# An antibody Fv against a Methylobacterium helix-turn-helix regulator

The target was a helix-turn-helix transcriptional regulator from an unclassified Methylobacterium, possibly a single domain of the full protein.

Target sequence: MITPAQCRAARALLDWSREQLATAARIGLRTLVDFERGARDPHHATLEAIERALGEAGVTTDLSKGNGLGVRLIGVDPALQEHVE

The site centered on a loop and helix spanning target L14 to R26, flanked by target L29 and R37 on the VH side and by residues around target D77 on the VL side.

Starting design: VH: EVQLQESGPSLVKPSQTLSLTCSVTGDSVSDHSWSWIRKFPGNKLEYMGYIDDEGSTNYHPSLKSRISITRDTSKNQYYLQLNSVTTEDTATYYCARLVGGYWGQGTSVTVSS VL: DIVLTQSPATLSVTPGDSVSLSCRASQSIGRILHWYQQKSHESPRLLIKYVTELESGIPSRFSGSGSGTDFTLSINSVETEDFGMYFCQQDRKKPWTFGGGTKLEIK

Co-folded model of the target and the binder:
Amino acid sequence: MITPAQCRAARALLDWSREQLATAARIGLRTLVDFERGARDPHHATLEAIERALGEAGVTTDLSKGNGLGVRLIGVDPALQEHVE
Amino acid sequence: EVQLQESGPSLVKPSQTLSLTCSVTGDSVSDHSWSWIRKFPGNKLEYMGYIDDEGSTNYHPSLKSRISITRDTSKNQYYLQLNSVTTEDTATYYCARLVGGYWGQGTSVTVSS
Amino acid sequence: DIVLTQSPATLSVTPGDSVSLSCRASQSIGRILHWYQQKSHESPRLLIKYVTELESGIPSRFSGSGSGTDFTLSINSVETEDFGMYFCQQDRKKPWTFGGGTKLEIK
């Protein structure tokens, strides 16, 4: 499941505001803000919505093989590749 | 119901500063990102910038040297300041909360000597 | 900057016709594209977000499709209140940009 740090990193890769992600995930802005601050663990459905929205935008938190926590671009979307830097 | 309303001068002289106010009702300025957009003669829309829920700003690069967006959460307003205007800044100016598609009525600003 | 090119510039139709309006991006924006309607003397009205999601209160005769660089707004059976300007807008990559618009007018 996505962590607050992964969420902030994923938004940075996309160059998205908190409100852009909240809107794409169909969750409240305050819900996302509280999650990113580590104020409370959200419902599993909220975490799934965030991961789905990020995945549709080309970012995944699934690092397979049990590695540490990170995020990566998926697919070959040239716009996303420019944001890594 | 969320409503936005622009206010400010309709005529500004070249080299002066354009200052506009957006008054927000039905929502809190501290709870969203708030944008300024303008429409030039000829129907071209330009996204000017926003102020986010934490007060941080993002500006169109071509305007960055002369634009400022600020807010006053106690008055539930946010503001546009555009310095050193020219006749090319003549446009209809809109404030907007893009999430949810809320726009003000727009205010026509002419820059002329 | 990402340029959004809308075509045609003007589309003249009779009420009841079905139409498609094109928006092409100069580079891929995934699905981060939105459609607005603006009638004379009114503010822009959000119709569709994220290519396909109708905003609340928007009639189902409006639909959107596409991804990457090619996007379409479709209006099934145009009604008289649908005449006006239509703009696409992207907020995938800053600066955020609008298309030049398509004017939908009565034939």

Residues are numbered sequentially along each chain, without an antibody numbering scheme. All structures and binding effects described here were computed, and none were measured. Each mutant was built on the best design so far and compared with it.

## Contacts around target S17 to Q20

VH S33Y replaced a CDR-H1 serine that hydrogen-bonded to target E19 through both backbone and side chain. With this substitution, binding was predicted to be far poorer, and the serine was kept. The mutant had no reliable pose. A tyrosine ring was probably too bulky for a position where a small hydroxyl met the glutamate at close range.

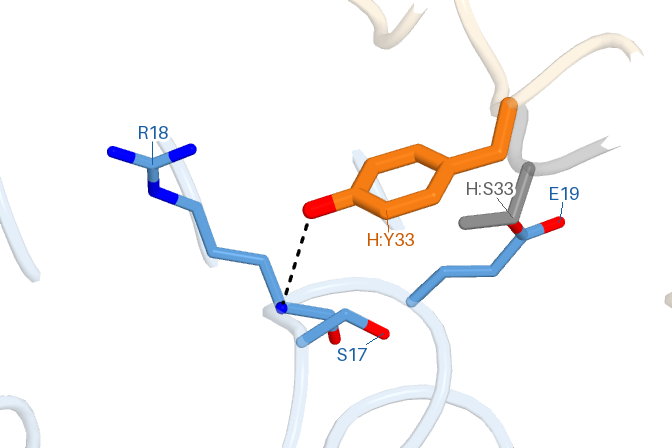
VH S33Y near target S17, R18 and E19, with the old side chain in gray, the new one in orange and target residues in blue. Only one of the repeated predictions is pictured each time, with dashes for its possible hydrogen bonds; the text goes by what most predictions agree on, which may be fewer bonds.

VH D53S changed a CDR-H2 aspartate that formed a salt bridge with target R18 and lay against target L29. The mutant showed a large loss in predicted affinity and was dropped. Its position on the target was uncertain. Serine can hydrogen-bond but has no charge, so weaker attraction to the arginine was a plausible cause.

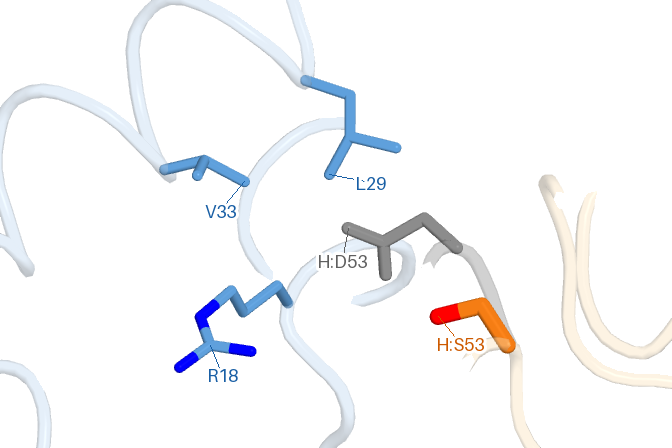
VH D53S with target R18, L29 and V33.

VL D91S altered a CDR-L3 residue whose backbone hydrogen-bonded to target Q20. Modelled affinity went down sharply, and the aspartate stayed. No dependable complex emerged. Serine has the same backbone groups, so that bond alone did not explain the loss; the aspartate side chain may have helped shape the loop.

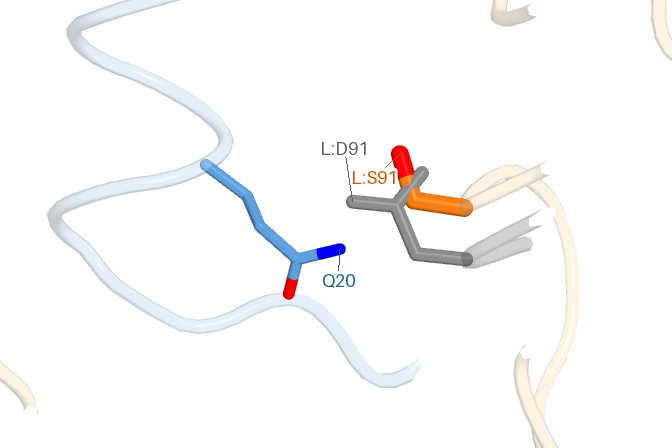
VL D91S beside target Q20.

VH Y50L replaced a CDR-H2 tyrosine that only grazed target S17. Binding was expected to be much poorer with leucine, which was rejected. The mutant could not be placed with confidence, and so slight a contact did not account for the result. Branched leucine may have fitted badly among the neighboring binder residues.

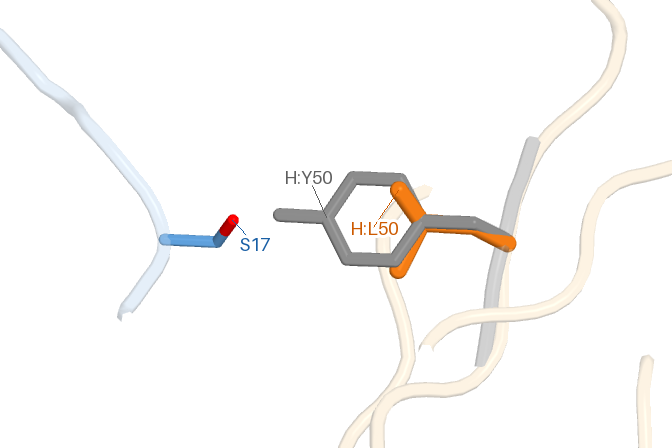
VH Y50L, laid onto the earlier design's pose, near target S17.

## CDR-L3 and the charged rim

VL K93S shortened a CDR-L3 lysine that brushed target E82 and H83. The binder gained predicted affinity, and this mutant became the best design so far. The serine made no lasting contact, but its neighbor VL R92 shifted. It left target L80, packed against target V76, and formed hydrogen bonds from its backbone to target W16 and from its side chain to the backbone of target A57. The benefit was probably indirect, through a better-seated arginine.

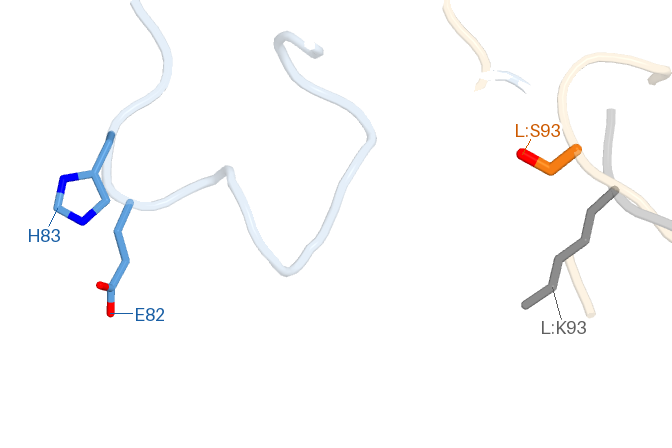
VL K93S with target E82 and H83.

VH Y50N and VH E54S were made together. The tyrosine now rested on target S17, and the glutamate formed salt bridges with target R18 and R37. Computed affinity fell steeply, and neither substitution was kept. No trustworthy pose was found. Lost packing and lost charge pairing could both have contributed, and their effects could not be separated.

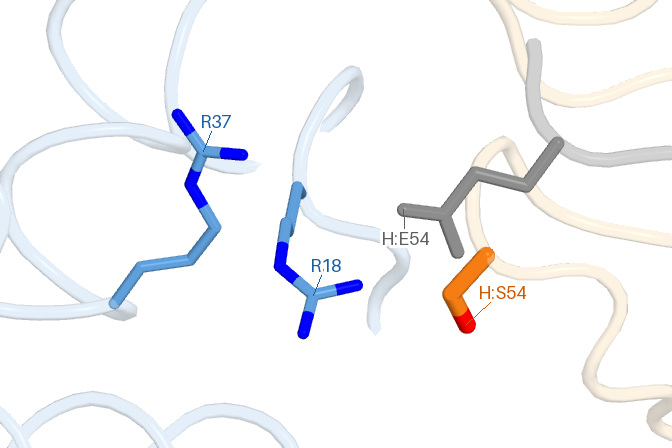
VH E54S with target R18 and R37.

VL R92G removed the side chain that packed against target A57 and V76 and hydrogen-bonded to the A57 backbone. Binding was predicted to be far poorer, so arginine remained. The model gave no reliable placement. Glycine could supply neither the packing nor the side-chain bond, and may also have loosened the loop.

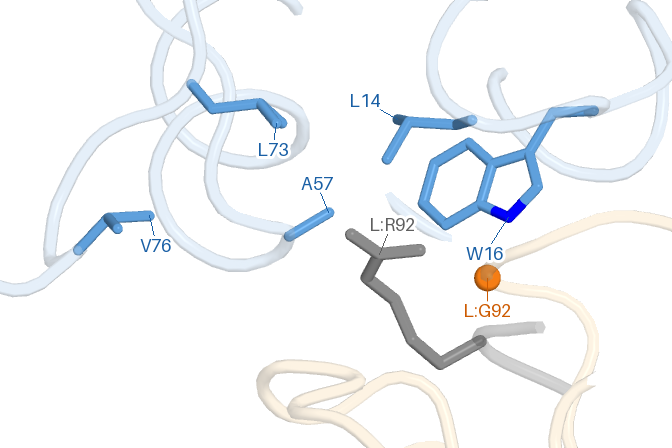
VL R92G with target L14, W16, A57, L73 and V76.

VL D91R reversed the charge of the residue whose backbone bonded to target Q20. This brought a large loss in modelled affinity and was discarded. The pose was again uncertain. Since both a small neutral residue and a long positive one had fared badly, the position seemed to need aspartate's particular size or charge.

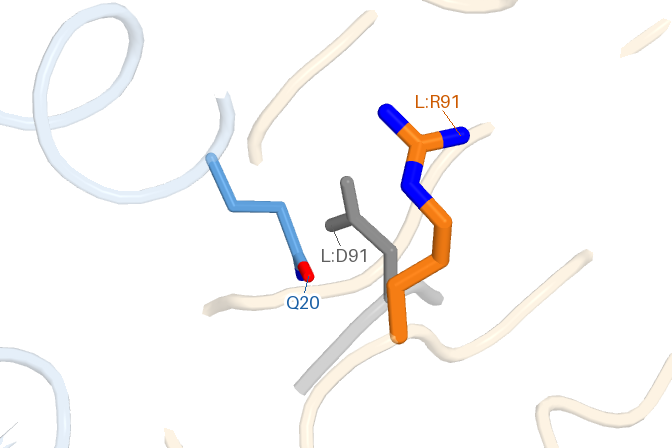
VL D91R beside target Q20.

VL E53G removed a CDR-L2 glutamate that formed a salt bridge with target R26. Predicted affinity went down, and the glutamate was retained. The mutant had no well-defined pose to inspect, but losing the charge pair at this edge of the site was a likely reason.

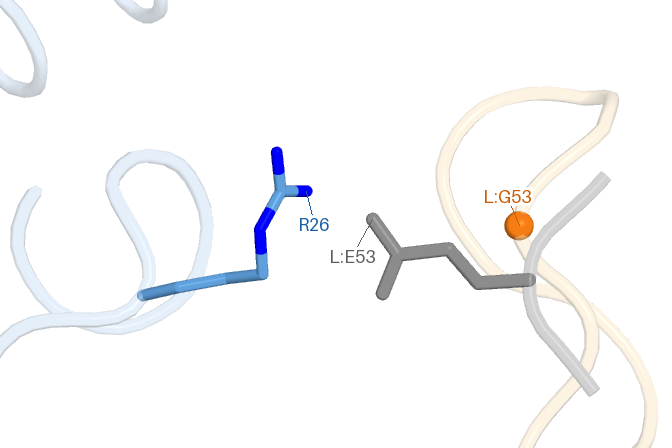
VL E53G beside target R26.

## The target helix from E19 to A24 and its surroundings

VH D31E lengthened a CDR-H1 aspartate that made only glancing contact with target L29. Binding was expected to be comparable, and the substitution was not carried forward. The glutamate just reached target E19 and L29. Keeping the same charge at a peripheral position apparently changed little.

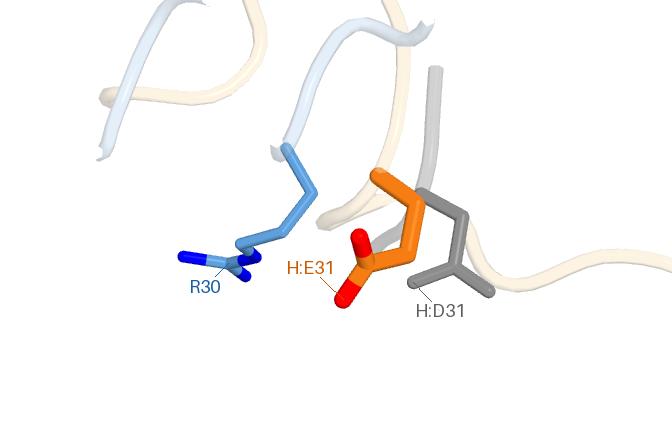
VH D31E near target R30.

VL Y50S and VL W96Q replaced two aromatic residues at once. The CDR-L2 tyrosine covered target T23 and A24 and hydrogen-bonded to the A24 backbone, while the CDR-L3 tryptophan lay against target Q20. The pair lost predicted affinity and was set aside. The serine had no stable contact, and the glutamine scarcely reached Q20. VL D91 and K94 gained hydrogen bonds to Q20, but VL K94 lost its salt bridge with target D15, and VH D53 left target L29. The new polar bonds probably did not make up for the lost packing, though neither substitution could be blamed individually.

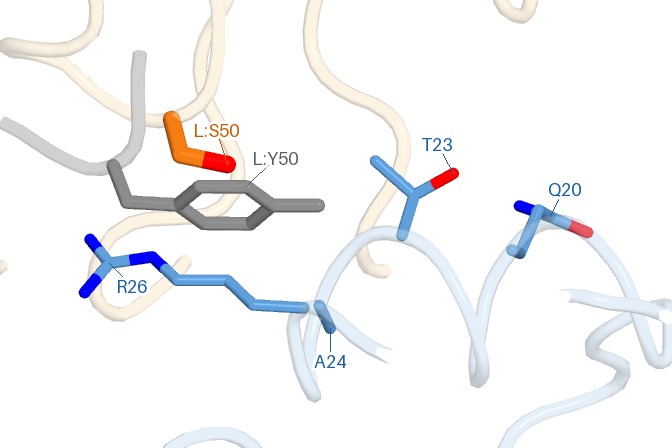
VL Y50S with target Q20, T23, A24 and R26.

VH V99M lengthened a CDR-H3 valine that packed against target E19 and T23. Modelled affinity went up, and methionine was carried forward. It kept both contacts and also reached target Q20. Its flexible, nonpolar chain probably covered more of the helix face, where even polar residues offer carbon atoms to pack against.

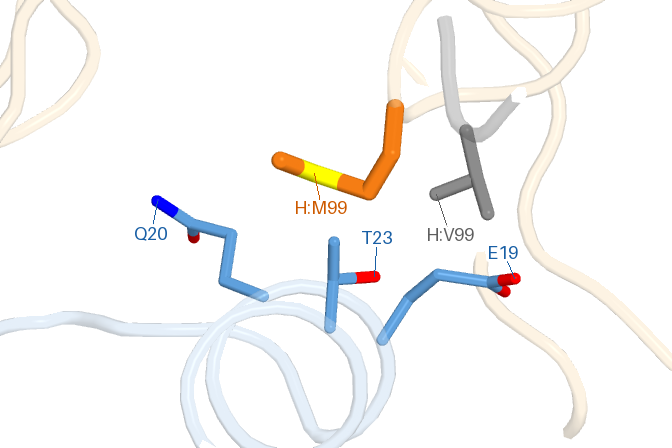
VH V99M with target E19, Q20 and T23.

## The target loops and adjoining residues

VL K94R exchanged a CDR-L3 lysine that packed against target D15, formed a salt bridge with it and hydrogen-bonded to its backbone. Binding was predicted to be poorer, and lysine stayed. Arginine made all the same kinds of contact, so the contacts left the loss unexplained.

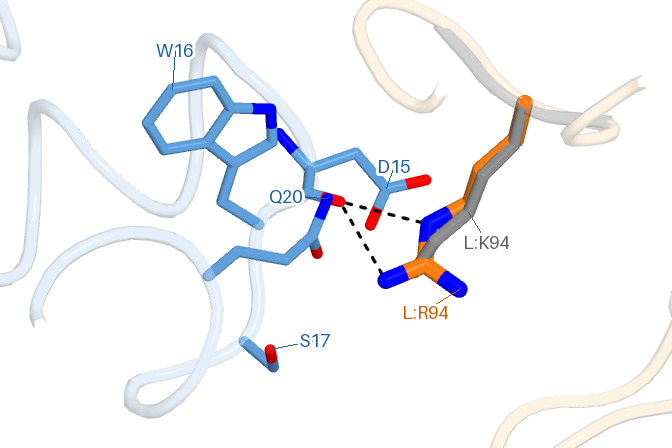
VL K94R with target D15, W16, S17 and Q20.

VL G30W put a large ring on a CDR-L1 glycine that had only skimmed target V76. The binder showed a gain in computed affinity, making this the best design so far. The tryptophan packed against target A57, G58, I74, V76, D77 and P78. Nearby, VL S28 gained a hydrogen bond to target D77 and packing on D77 and L80. The indole appeared to cover a largely nonpolar patch that glycine had left open.

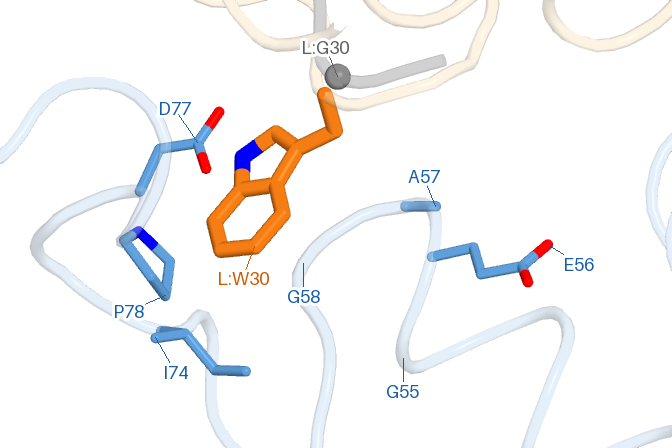
VL G30W with target G55, E56, A57, G58, I74, D77 and P78.

VH D52Q neutralized a CDR-H2 aspartate that formed a salt bridge with target R18. Predicted affinity fell, and the substitution was dropped. The glutamine lay against target S17 instead. VH D53 also lost its salt bridge with R18, and VH E54 lost its packing on R18 and its bridge to target R37. Disruption across this acidic cluster probably mattered more than any single bond.

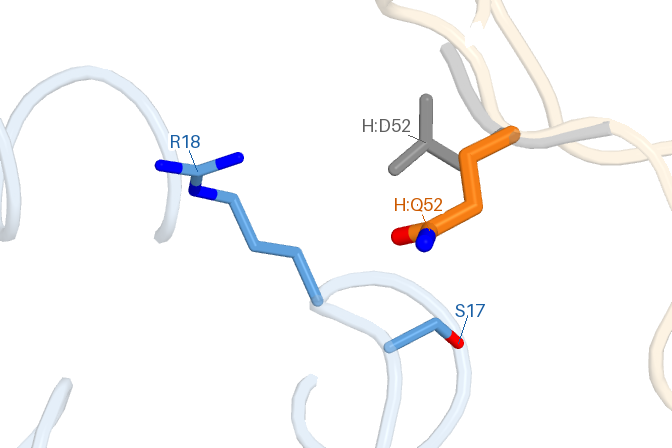
VH D52Q with target S17 and R18.

VH Y50M and VH L98Y were combined. The tyrosine had rested on target S17, and the CDR-H3 leucine on target E19. With both substitutions, binding was expected to be better, and both were kept. VH M50 packed against target Q20, VH Y98 covered E19 and Q20, and VH N58 gained a hydrogen bond to the target D15 backbone. Meanwhile, VH M99 gave up E19 and Q20, and VH D52 lost its bridge to target R18. Given the earlier losses involving VH position 50, unbranched methionine may have fitted better, or the new tyrosine may have compensated for the old one. Neither substitution was tested alone.

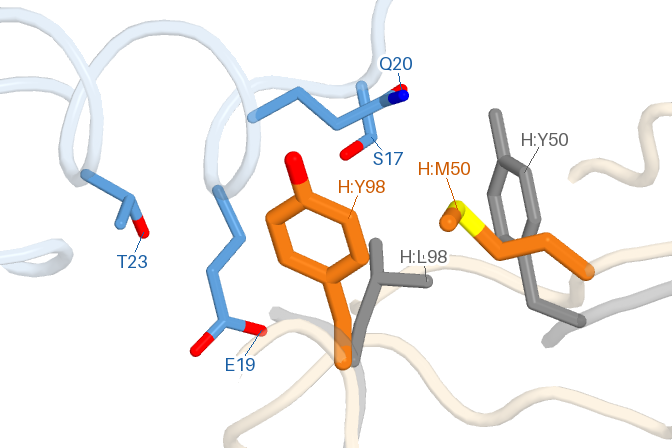
VH L98Y and VH Y50M with target S17, E19, Q20 and T23.

VL R92K kept the charge of an arginine that now packed against target L14 and A57 and hydrogen-bonded to the A57 backbone. The mutant lost modelled affinity and was not kept. Lysine preserved the packing but not the hydrogen bond, while VL W30 gained contact with target E56. The milder loss than with glycine suggested that both the long chain and arginine's guanidinium group contributed.

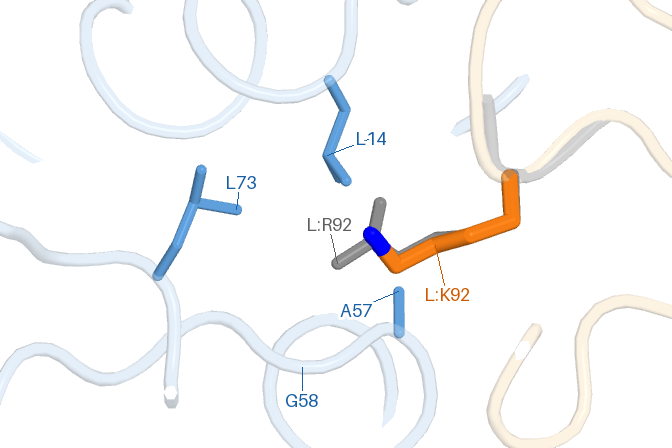
VL R92K with target L14, A57, G58 and L73.

## The VL framework beside CDR-L2

VL K49N changed a framework lysine that lightly touched target T23. Predicted affinity dropped sharply, and the lysine was retained. Asparagine made no persistent contact. VH M50 and the VL D91 side chain lost their contacts with target Q20, and VH N58 lost its bond to target D15, although VL D91, R92 and K94 gained hydrogen bonds involving backbone atoms. The lysine may have supported the surrounding loops, since its own contact seemed too slight to explain the effect.

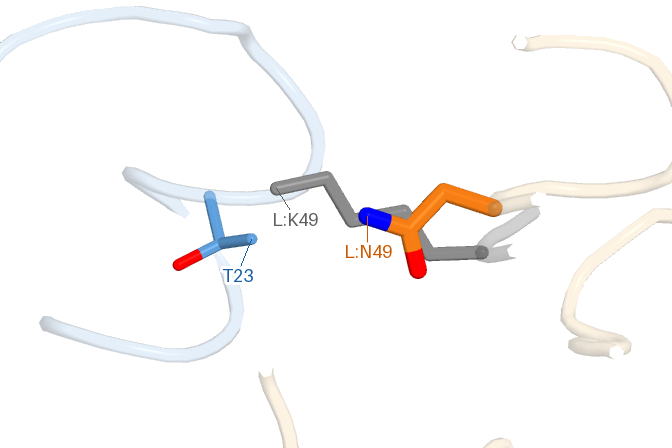
VL K49N beside target T23.

## What the predictions favored

The best design overall carried VH Y50M, L98Y and V99M with VL G30W and K93S. Its modelled interface was confident, and it was predicted to bind far better than the starting design.

Final design: VH: EVQLQESGPSLVKPSQTLSLTCSVTGDSVSDHSWSWIRKFPGNKLEYMGMIDDEGSTNYHPSLKSRISITRDTSKNQYYLQLNSVTTEDTATYYCARYMGGYWGQGTSVTVSS VL: DIVLTQSPATLSVTPGDSVSLSCRASQSIWRILHWYQQKSHESPRLLIKYVTELESGIPSRFSGSGSGTDFTLSINSVETEDFGMYFCQQDRSKPWTFGGGTKLEIK

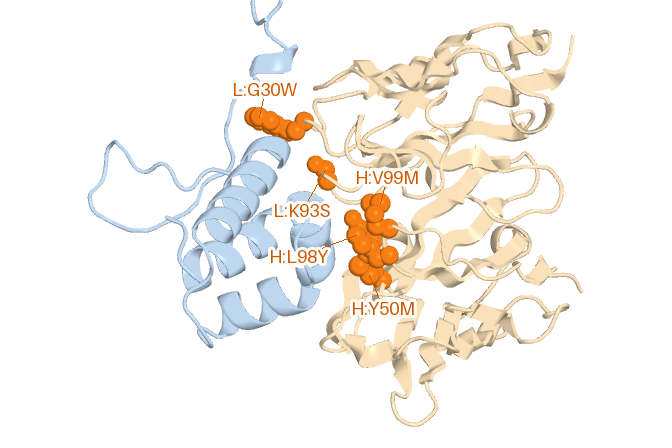
The final complex, with the target in pale blue, the binder in pale orange and side chains that differ from the start as orange spheres.

At the center, the predictions favored small polar groups surrounded by broad packing. Target E19 took hydrogen bonds from VH H32 and S33, and target Q20 from VL D91. Aromatic or long nonpolar side chains at VH 50, 98 and 99 and VL 50 and 96 covered the helix from target E19 to A24, although several of these were changed only in pairs.

Toward the edges, the models preferred acidic residues at VH 52 to 54 near target R18, and glutamate at VL 53 opposite target R26. The patch around target A57 and I74 to P78 suited a large aromatic residue at VL 30. Beside it, VL 92 did best as arginine bonded to the target A57 backbone, with a small serine at VL 93.

The predictions argued against bulk at VH 33, leucine alone at VH 50, removal of the acidic side chains, and shrinking both VL aromatics together. Even swaps that kept the charge at VL R92 and K94 were unfavorable. Light contact was no guarantee that a residue could be replaced, as VL K49 showed.